Biochemist: The target is Mobile mystery protein A, from bacteria. Its sequence is: MKVRETARRQYIQIVDAAAAQLQTLRTPGEGWLSTLRKALGMSGAQVAARAGVSRAAVYQAERNECDGAITIAQMHKLAEAMGGRFVYAVIPDTGRVEDMIQAQARRVAKDLVLGASAHMALEQQSLPREQTAQRIDELTDELARDMPPGFWHAG

The starting design is a 65-residue minibinder: SVDMSGLSEPEKEQVRLAQTFIRQIAQAAREEVAKTSSGAEKKEIIAEATEEIEGHQESIRRIVQ

Predicted complex (target, then binder):
């Protein structure tokens, strides 16, 4: 348990550090390869010569980036041909990894508590709205801490 | 020791972080083993720690290649 918990915190640290740096970054509308080339004042032919490919291949790669059809290897190759460096990450949509865990925990907790409330209503016992919210909050904390088997199955 | 010549400062930082993570896993394993009397459980802790350390070592290798 301690080794596994330590390792999980390390992975969280890696992802959250990237997220902190990239939170407001957005890909330019014409893609990164075209944007860097134009910022350098390079023609497609000049990039092609440096990369050892045709001019048509450079322009196709720029279109492929915008279409999501370019490989990571090709992104590296063309960035390096221009003297740049390609970097990428997979980060939380917003916030930190813990926010993703908390959101899933709350969703699971809602399903469990609201399902139990419907069952209790059929047995003439239902929770007031405030007590239902409190039970969701309490179960959310427990689920986020424990992350039991099946925690990520729903959603 | 890892040869960091030729790495950028961000890459050197990545290597140092991975080395720190390795030390942390090793320490956690030593502490967990110290609390355990079962030889089978000790073997499992060591195997888990070995796997995590190997993952960070692979990360270092990819950076320095």
């Amino acid at each position: 348990m301690k080794v596994r918990e330590t390792a999980r915190r390390q992975y969280i640290q890696i992802v959250d550090a990237a997220a902190a740096q990239l939170q407001t970054l957005r890909t330019p509308g014409e893609g990164w390869l075209s944007t860097l080339r134009k910022a350098l004042g390079m023609s497609g032919a000049q990039v092609a010569a440096r990369a050892g490919v045709s001019r048509a291949a450079v322009y196709q790669a720029e279109r492929n980036e915008c279409d999501g059809a370019i490989t990571i290897a090709q992104m590296h190759k063309l960035a390096e041909a221009m003297g740049g460096r390609f970097v990428y990450a997979v980060i939380p949509d917003t916030g930190r990894v813990e926010d993703m865990i908390q959101a899933q925990a709350r969703r699971v907790a809602k399903d469990l508590v609201l399902g139990a409330s419907a069952h209790m209503a059929l047995e003439q016992q239902s929770l007031p709205r405030e007590q239902t919210a409190q039970r969701i909050d309490e179960l959310t904390d427990e689920l986020a801490r424990d992350m039991p088997p099946g925690f990520w199955h729903a959603g | 020791s890892v040869d960091m010549s030729g790495l950028s400062e961000p890459e050197k930082e990545q290597v140092r972080l991975a080395q720190t993570f390795i030390r942390q896993i090793a320490q956690a394993a030593r502490e967990e083993v110290a609390k355990t009397s079962s030889g089978a459980e000790k073997k499992e802790i060591i195997a888990e720690a070995t796997e995590e350390i190997e993952g960070h070592q692979e990360s270092i290798r990819r950076i320095v290649q």

Where does it sit on the target?

Structural biologist: Two binder helices lie against the target's N-terminal stretch, from Met1 and Lys2 in a loop to a helical segment spanning Val3 to Ile14. All the structures and binding effects we discuss are computed, not measured. Each step makes one substitution in the parent, meaning the best binder so far, and is judged against it.

Biochemist: How does Ile25→Tyr, in the first helix, rate as a change to binding?

Structural biologist: Very harmful, most likely. Ile25 rests against the target's Thr6, Ala7 and Gln10, whereas the tyrosine variant has no reliable bound arrangement. The long aromatic side chain probably cannot fit so close to the target helix.

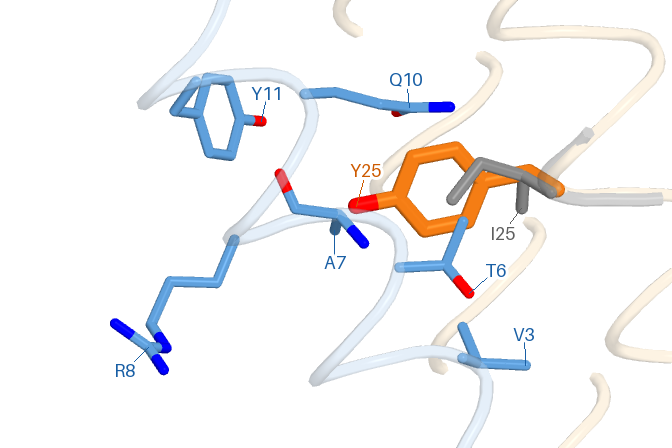
Ile25→Tyr laid onto the parent's pose, with the old side chain gray, the new one orange, and target residues including Thr6, Ala7 and Gln10 blue. Each close-up shows one of several predicted models, with close polar atoms joined by dashes; the description keeps to bonds found in a majority of the models.

Biochemist: Would you expect Glu44→Arg, in the second helix, to destabilise the complex?

Structural biologist: No, the complex is likely stabilised, and this becomes the parent. Glu44 has no steady target contact, and arginine puts a positive charge near the target's Arg4, which hardly explains a gain. Elsewhere, binder Ala49 and Glu52 gain packing against target Val3 and Tyr11 respectively, so the benefit may be indirect.

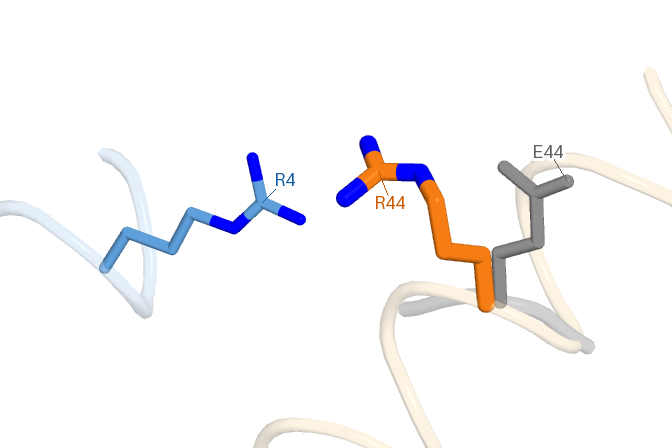
Glu44→Arg beside the target's Arg4.

Biochemist: Would Ala28→Trp, in the first helix, strengthen the binder's grip?

Structural biologist: No, the predicted grip is far weaker. Ala28 nestles against the target's Val3 and Thr6, and with tryptophan the binder cannot be placed with confidence. A space suited to a methyl group probably has no room for an indole.

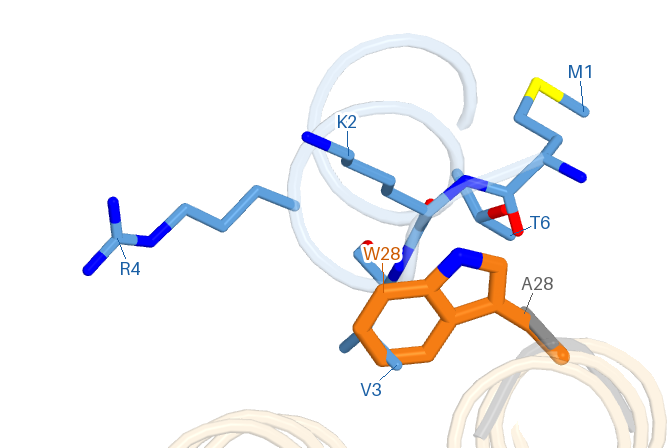
Ala28→Trp overlaid on the parent's pose, near target Lys2, Val3 and Thr6.

Biochemist: How would you rate Glu32→Ile, one turn further along?

Structural biologist: Most likely very damaging. Glu32 lies against the target's Lys2 and hydrogen-bonds to the backbone of its Val3. Isoleucine's side chain cannot make that bond, and no convincing complex emerges, which suggests an important polar anchor at the start of the target helix.

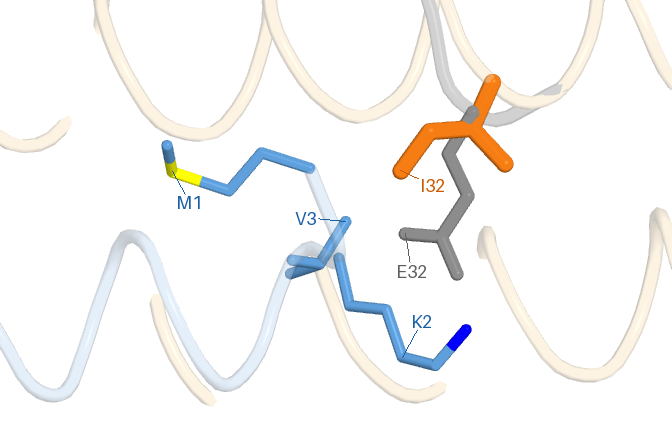
Glu32→Ile with the target's Met1, Lys2 and Val3.

Biochemist: Should His56→Ser, in the second helix, make the complex less stable?

Structural biologist: Yes, it is likely destabilised. His56 hydrogen-bonds to the target's Gln10, while serine, probably too short, makes no lasting contact. Binder Phe21 also gains contact with target Ala7 but loses its backbone hydrogen bond to Gln10 and its packing against Gln13 and Ile14.

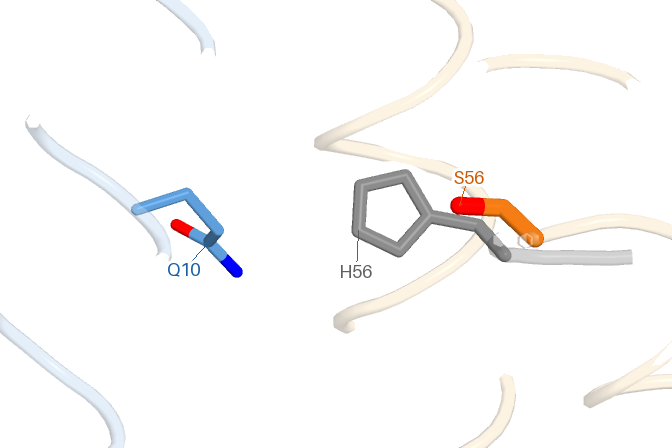
His56→Ser with the target's Gln10.

Biochemist: Does Phe21→Ser, in the first helix, tighten the hold on the target?

Structural biologist: No, the modelled hold is much weaker. Phe21 covers the target's Gln10, Gln13 and Ile14, and the serine variant finds no dependable position. A small hydroxyl side chain presumably cannot replace that broad nonpolar surface.

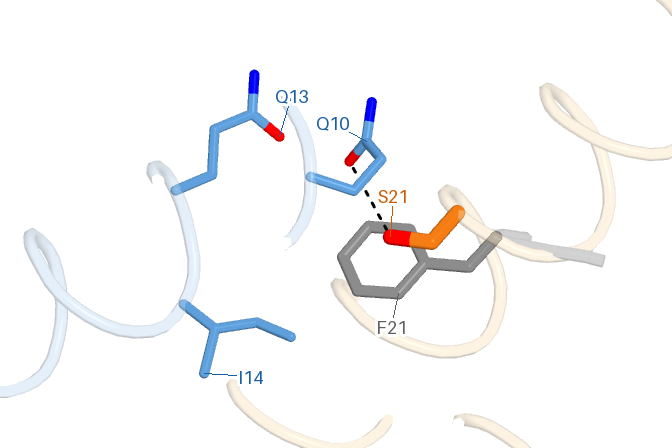
Phe21→Ser with the target's Gln10, Gln13 and Ile14.

Biochemist: What is your rating of Ala29→Ile, in the same helix?

Structural biologist: Strongly harmful, by prediction. Ala29 only grazes the target's Val3, yet isoleucine leaves the binding arrangement uncertain. So faint a contact explains little, though the branched side chain may crowd either the target or the binder's own helices.

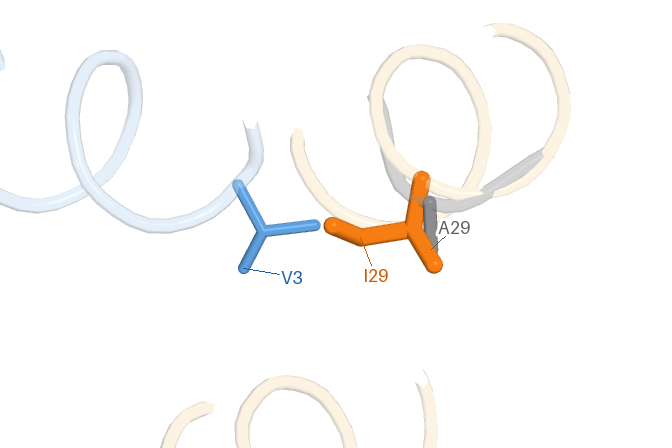
Ala29→Ile laid onto the parent's pose, beside target Val3.

Biochemist: Would you expect Ala49→Phe, in the second helix, to destabilise the complex?

Structural biologist: Yes, most likely severely. Ala49 sits against the target's Val3, and with phenylalanine there is no trustworthy fit. My inference is that the ring takes up space the valine needs.

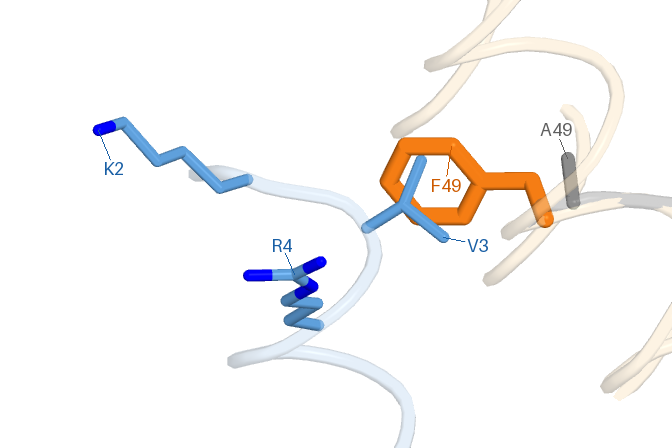
Ala49→Phe overlaid on the parent's pose, with target Lys2, Val3 and Arg4.

Biochemist: Would Phe21→His strengthen the grip?

Structural biologist: No, it is predicted to weaken it greatly. The parent's packing against target Gln10, Gln13 and Ile14 gives way to an ill-defined complex. Histidine is aromatic but smaller and more polar, so together with serine it suggests that this patch needs hydrophobic bulk.

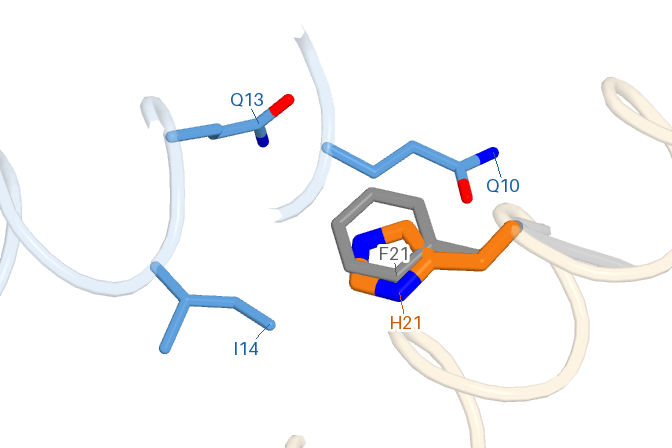
Phe21→His laid onto the parent's pose, with target Gln10, Gln13 and Ile14.

Biochemist: How does Gln24→Asn, in the first helix, rate?

Structural biologist: Harmful, most likely. Both amides hydrogen-bond to the target's Gln10, but with asparagine, binder Ile25 stops packing against that residue and binder His56 loses its hydrogen bond to it. Keeping the bond with a shorter side chain may pull the surrounding contacts out of alignment.

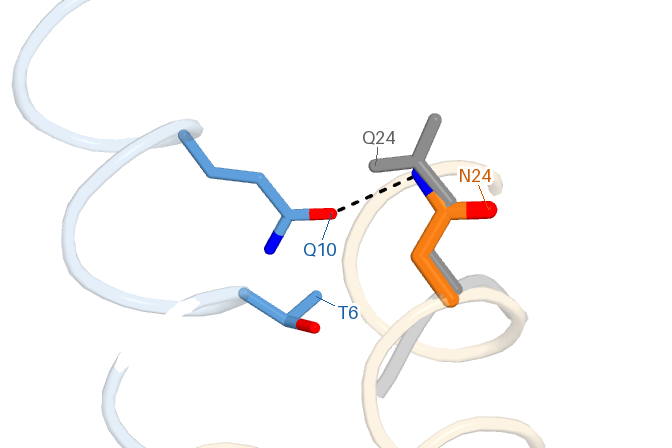
Gln24→Asn with the target's Thr6 and Gln10.

Biochemist: Is Glu52→Arg, in the second helix, likely to destabilise the complex?

Structural biologist: Yes, the expected loss is large. Glu52 touches the target's Ala7 and Tyr11 and hydrogen-bonds to the tyrosine, while the arginine variant has no credible placement. A long, positive side chain may be hard to accommodate near the target's Arg4 and Arg8.

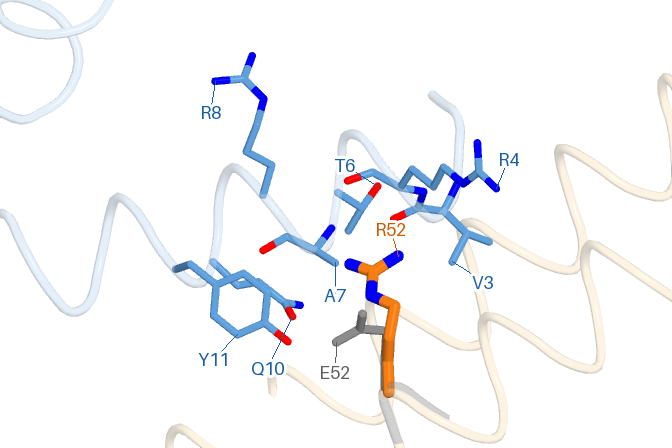
Glu52→Arg overlaid on the parent's pose, near target Arg4, Ala7, Arg8 and Tyr11.

Biochemist: Would Glu32→Gln give a firmer hold?

Structural biologist: No, predicted binding weakens. Glutamine keeps the contact with target Lys2 and the bond to the Val3 backbone, but packing is lost between binder Ala28 and target Thr6, and between binder Glu52 and target Tyr11. Set beside isoleucine, this suggests that hydrogen bonding preserves the arrangement and negative charge adds something further.

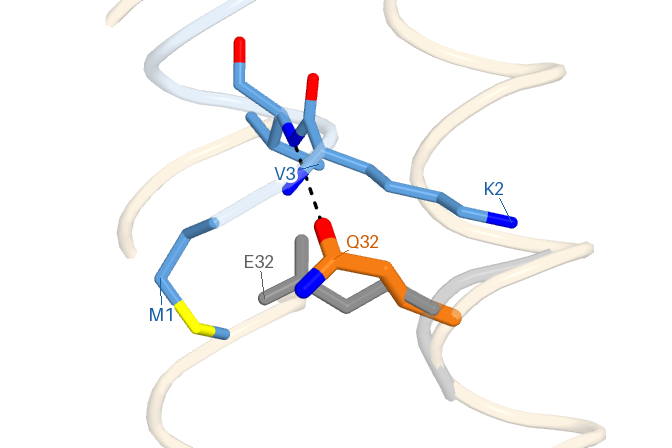
Glu32→Gln with the target's Met1, Lys2 and Val3.

Biochemist: How do you rate Glu48→Lys, in the second helix?

Structural biologist: Very harmful, in all likelihood. Glu48 forms a salt bridge with the target's Arg4, and after the charge reversal no bound position is well supported. Lysine presumably turns an attraction into a repulsion.

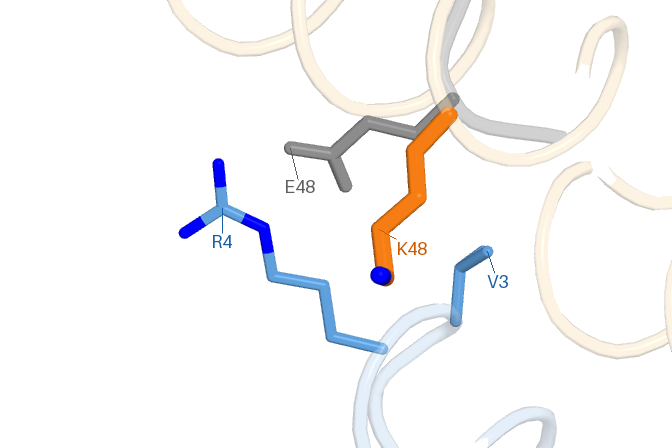
Glu48→Lys laid onto the parent's pose, with target Val3 and Arg4.

Biochemist: Would you expect Ala28→Ser to destabilise the complex?

Structural biologist: Yes, computed stability falls sharply. Alanine's fit against target Val3 and Thr6 is replaced by no clear binding mode. Serine adds only a hydroxyl, but burying one is costly, and serine favors helices less. With the tryptophan result, this points to a need for something both small and nonpolar.

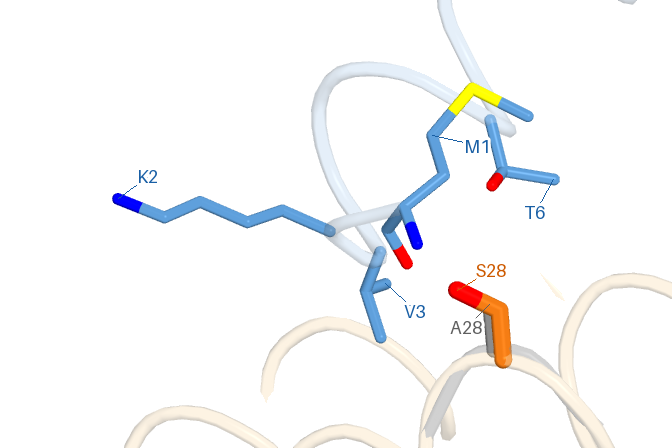
Ala28→Ser overlaid on the parent's pose, near target Lys2, Val3 and Thr6.

Biochemist: Would Lys35→Glu, in the first helix, strengthen the grip?

Structural biologist: Yes, predicted binding strengthens, and Glu35 joins Arg44 in the parent. Neither lysine nor glutamate touches the target steadily, so contacts do not explain it. Negative charge may suit the target's basic N-terminal stretch at a distance.

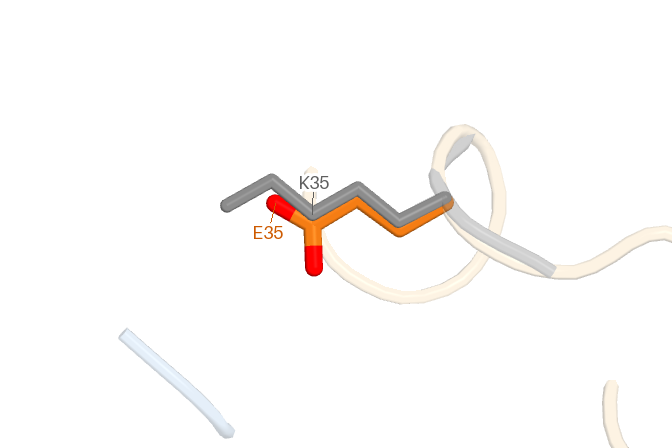
Lys35→Glu, with no target residue close enough to be drawn.

Biochemist: How does Ala49→Leu rate as a substitution?

Structural biologist: Probably harmful. Leucine only brushes the target's Val3, where alanine packs against it. Binder Glu48 now meets that valine, and binder Glu51 and Glu52 form salt bridges with target Arg4, which is no longer near binder Arg44. However, binder Ile25 loses target Thr6 and Ala7. Extra bulk seems to shift the interface, and the new salt bridges apparently do not repay the lost packing.

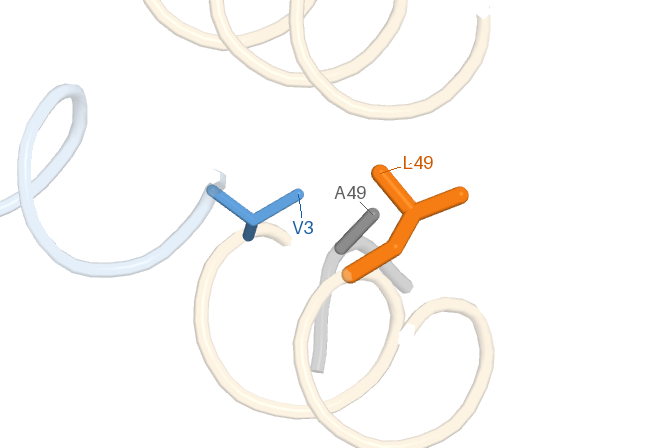
Ala49→Leu beside the target's Val3.

Biochemist: Should Gln24→Glu make the complex less stable?

Structural biologist: No, stability likely stays about the same, and the parent keeps Gln24. Glutamate retains the hydrogen bond to the target's Gln10. It has glutamine's length, which asparagine lacks, so reach appears to matter more than charge here.

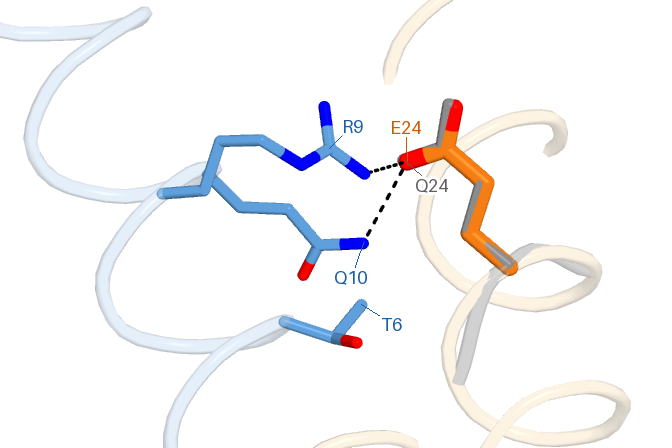
Gln24→Glu with the target's Thr6, Arg9 and Gln10.

Biochemist: Would Glu52→Val tighten the binder's hold?

Structural biologist: Yes, the modelled hold is stronger, and Val52 is carried forward. Valine still packs against the target's Ala7 but gives up both the packing and the hydrogen bond with Tyr11, while binder Ala28 loses target Thr6. A compact nonpolar group may suit Ala7's methyl better than charged glutamate or arginine does.

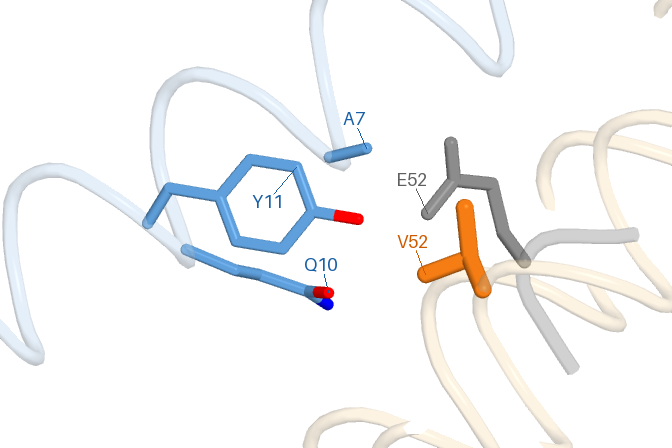
Glu52→Val with the target's Ala7, Gln10 and Tyr11.

Biochemist: How would you rate Arg44→Glu, which restores the starting residue?

Structural biologist: Neutral, most likely, so Arg44 stays. Glutamate removes the like charge near target Arg4 and makes no stable contact itself. Binder Ala28 gains packing and Glu31 a salt bridge with target Lys2, and binder Glu32 touches target Met1. Arginine's earlier advantage may therefore depend on the surrounding sequence.

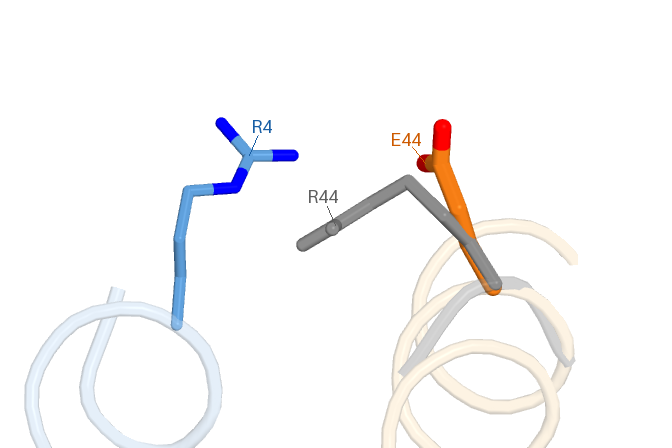
Arg44→Glu beside the target's Arg4.

Biochemist: Which design is best overall?

Structural biologist: The one carrying Lys35→Glu/Glu44→Arg/Glu52→Val. It is predicted to bind far better than the start, with a confidently modelled interface. Its sequence is: SVDMSGLSEPEKEQVRLAQTFIRQIAQAAREEVAETSSGAEKKRIIAEATEVIEGHQESIRRIVQ

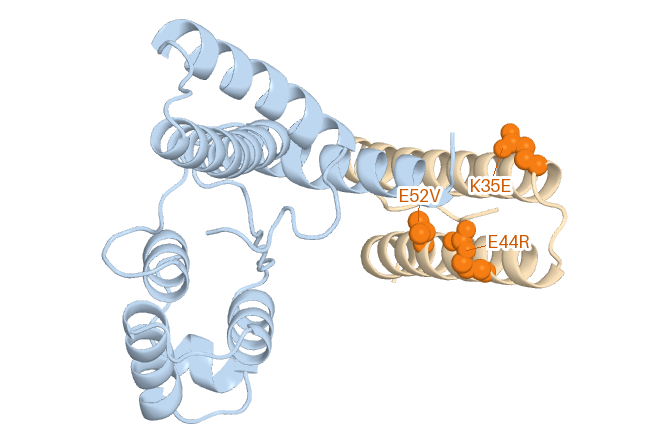
The final complex, with the target pale blue, the binder pale orange, and the side chains from Lys35→Glu/Glu44→Arg/Glu52→Val as orange spheres.

Biochemist: So what does this target want from a binder?

Structural biologist: The predictions favor a closely fitted nonpolar face, with binder Phe21 over target Gln10, Gln13 and Ile14, and binder Ile25 and Val52 against target Ala7. Around the target's Val3, they favor small alanines at binder positions 28, 29 and 49.

They also favor polar anchors. Binder Glu32 meets the target's Val3 backbone, binder Glu48 pairs with target Arg4, and target Gln10 takes hydrogen bonds from binder His56 and from glutamine or glutamate at 24. At the margins, glutamate is preferred to lysine at 35, while the case for arginine at 44 is mixed.

The changes to avoid in the binder are added bulk at 25 or at those alanines, polar replacements at 21 or 28, shorter side chains at 24 or 56, loss of the carboxylate at 32, and positive charge at 48 or 52.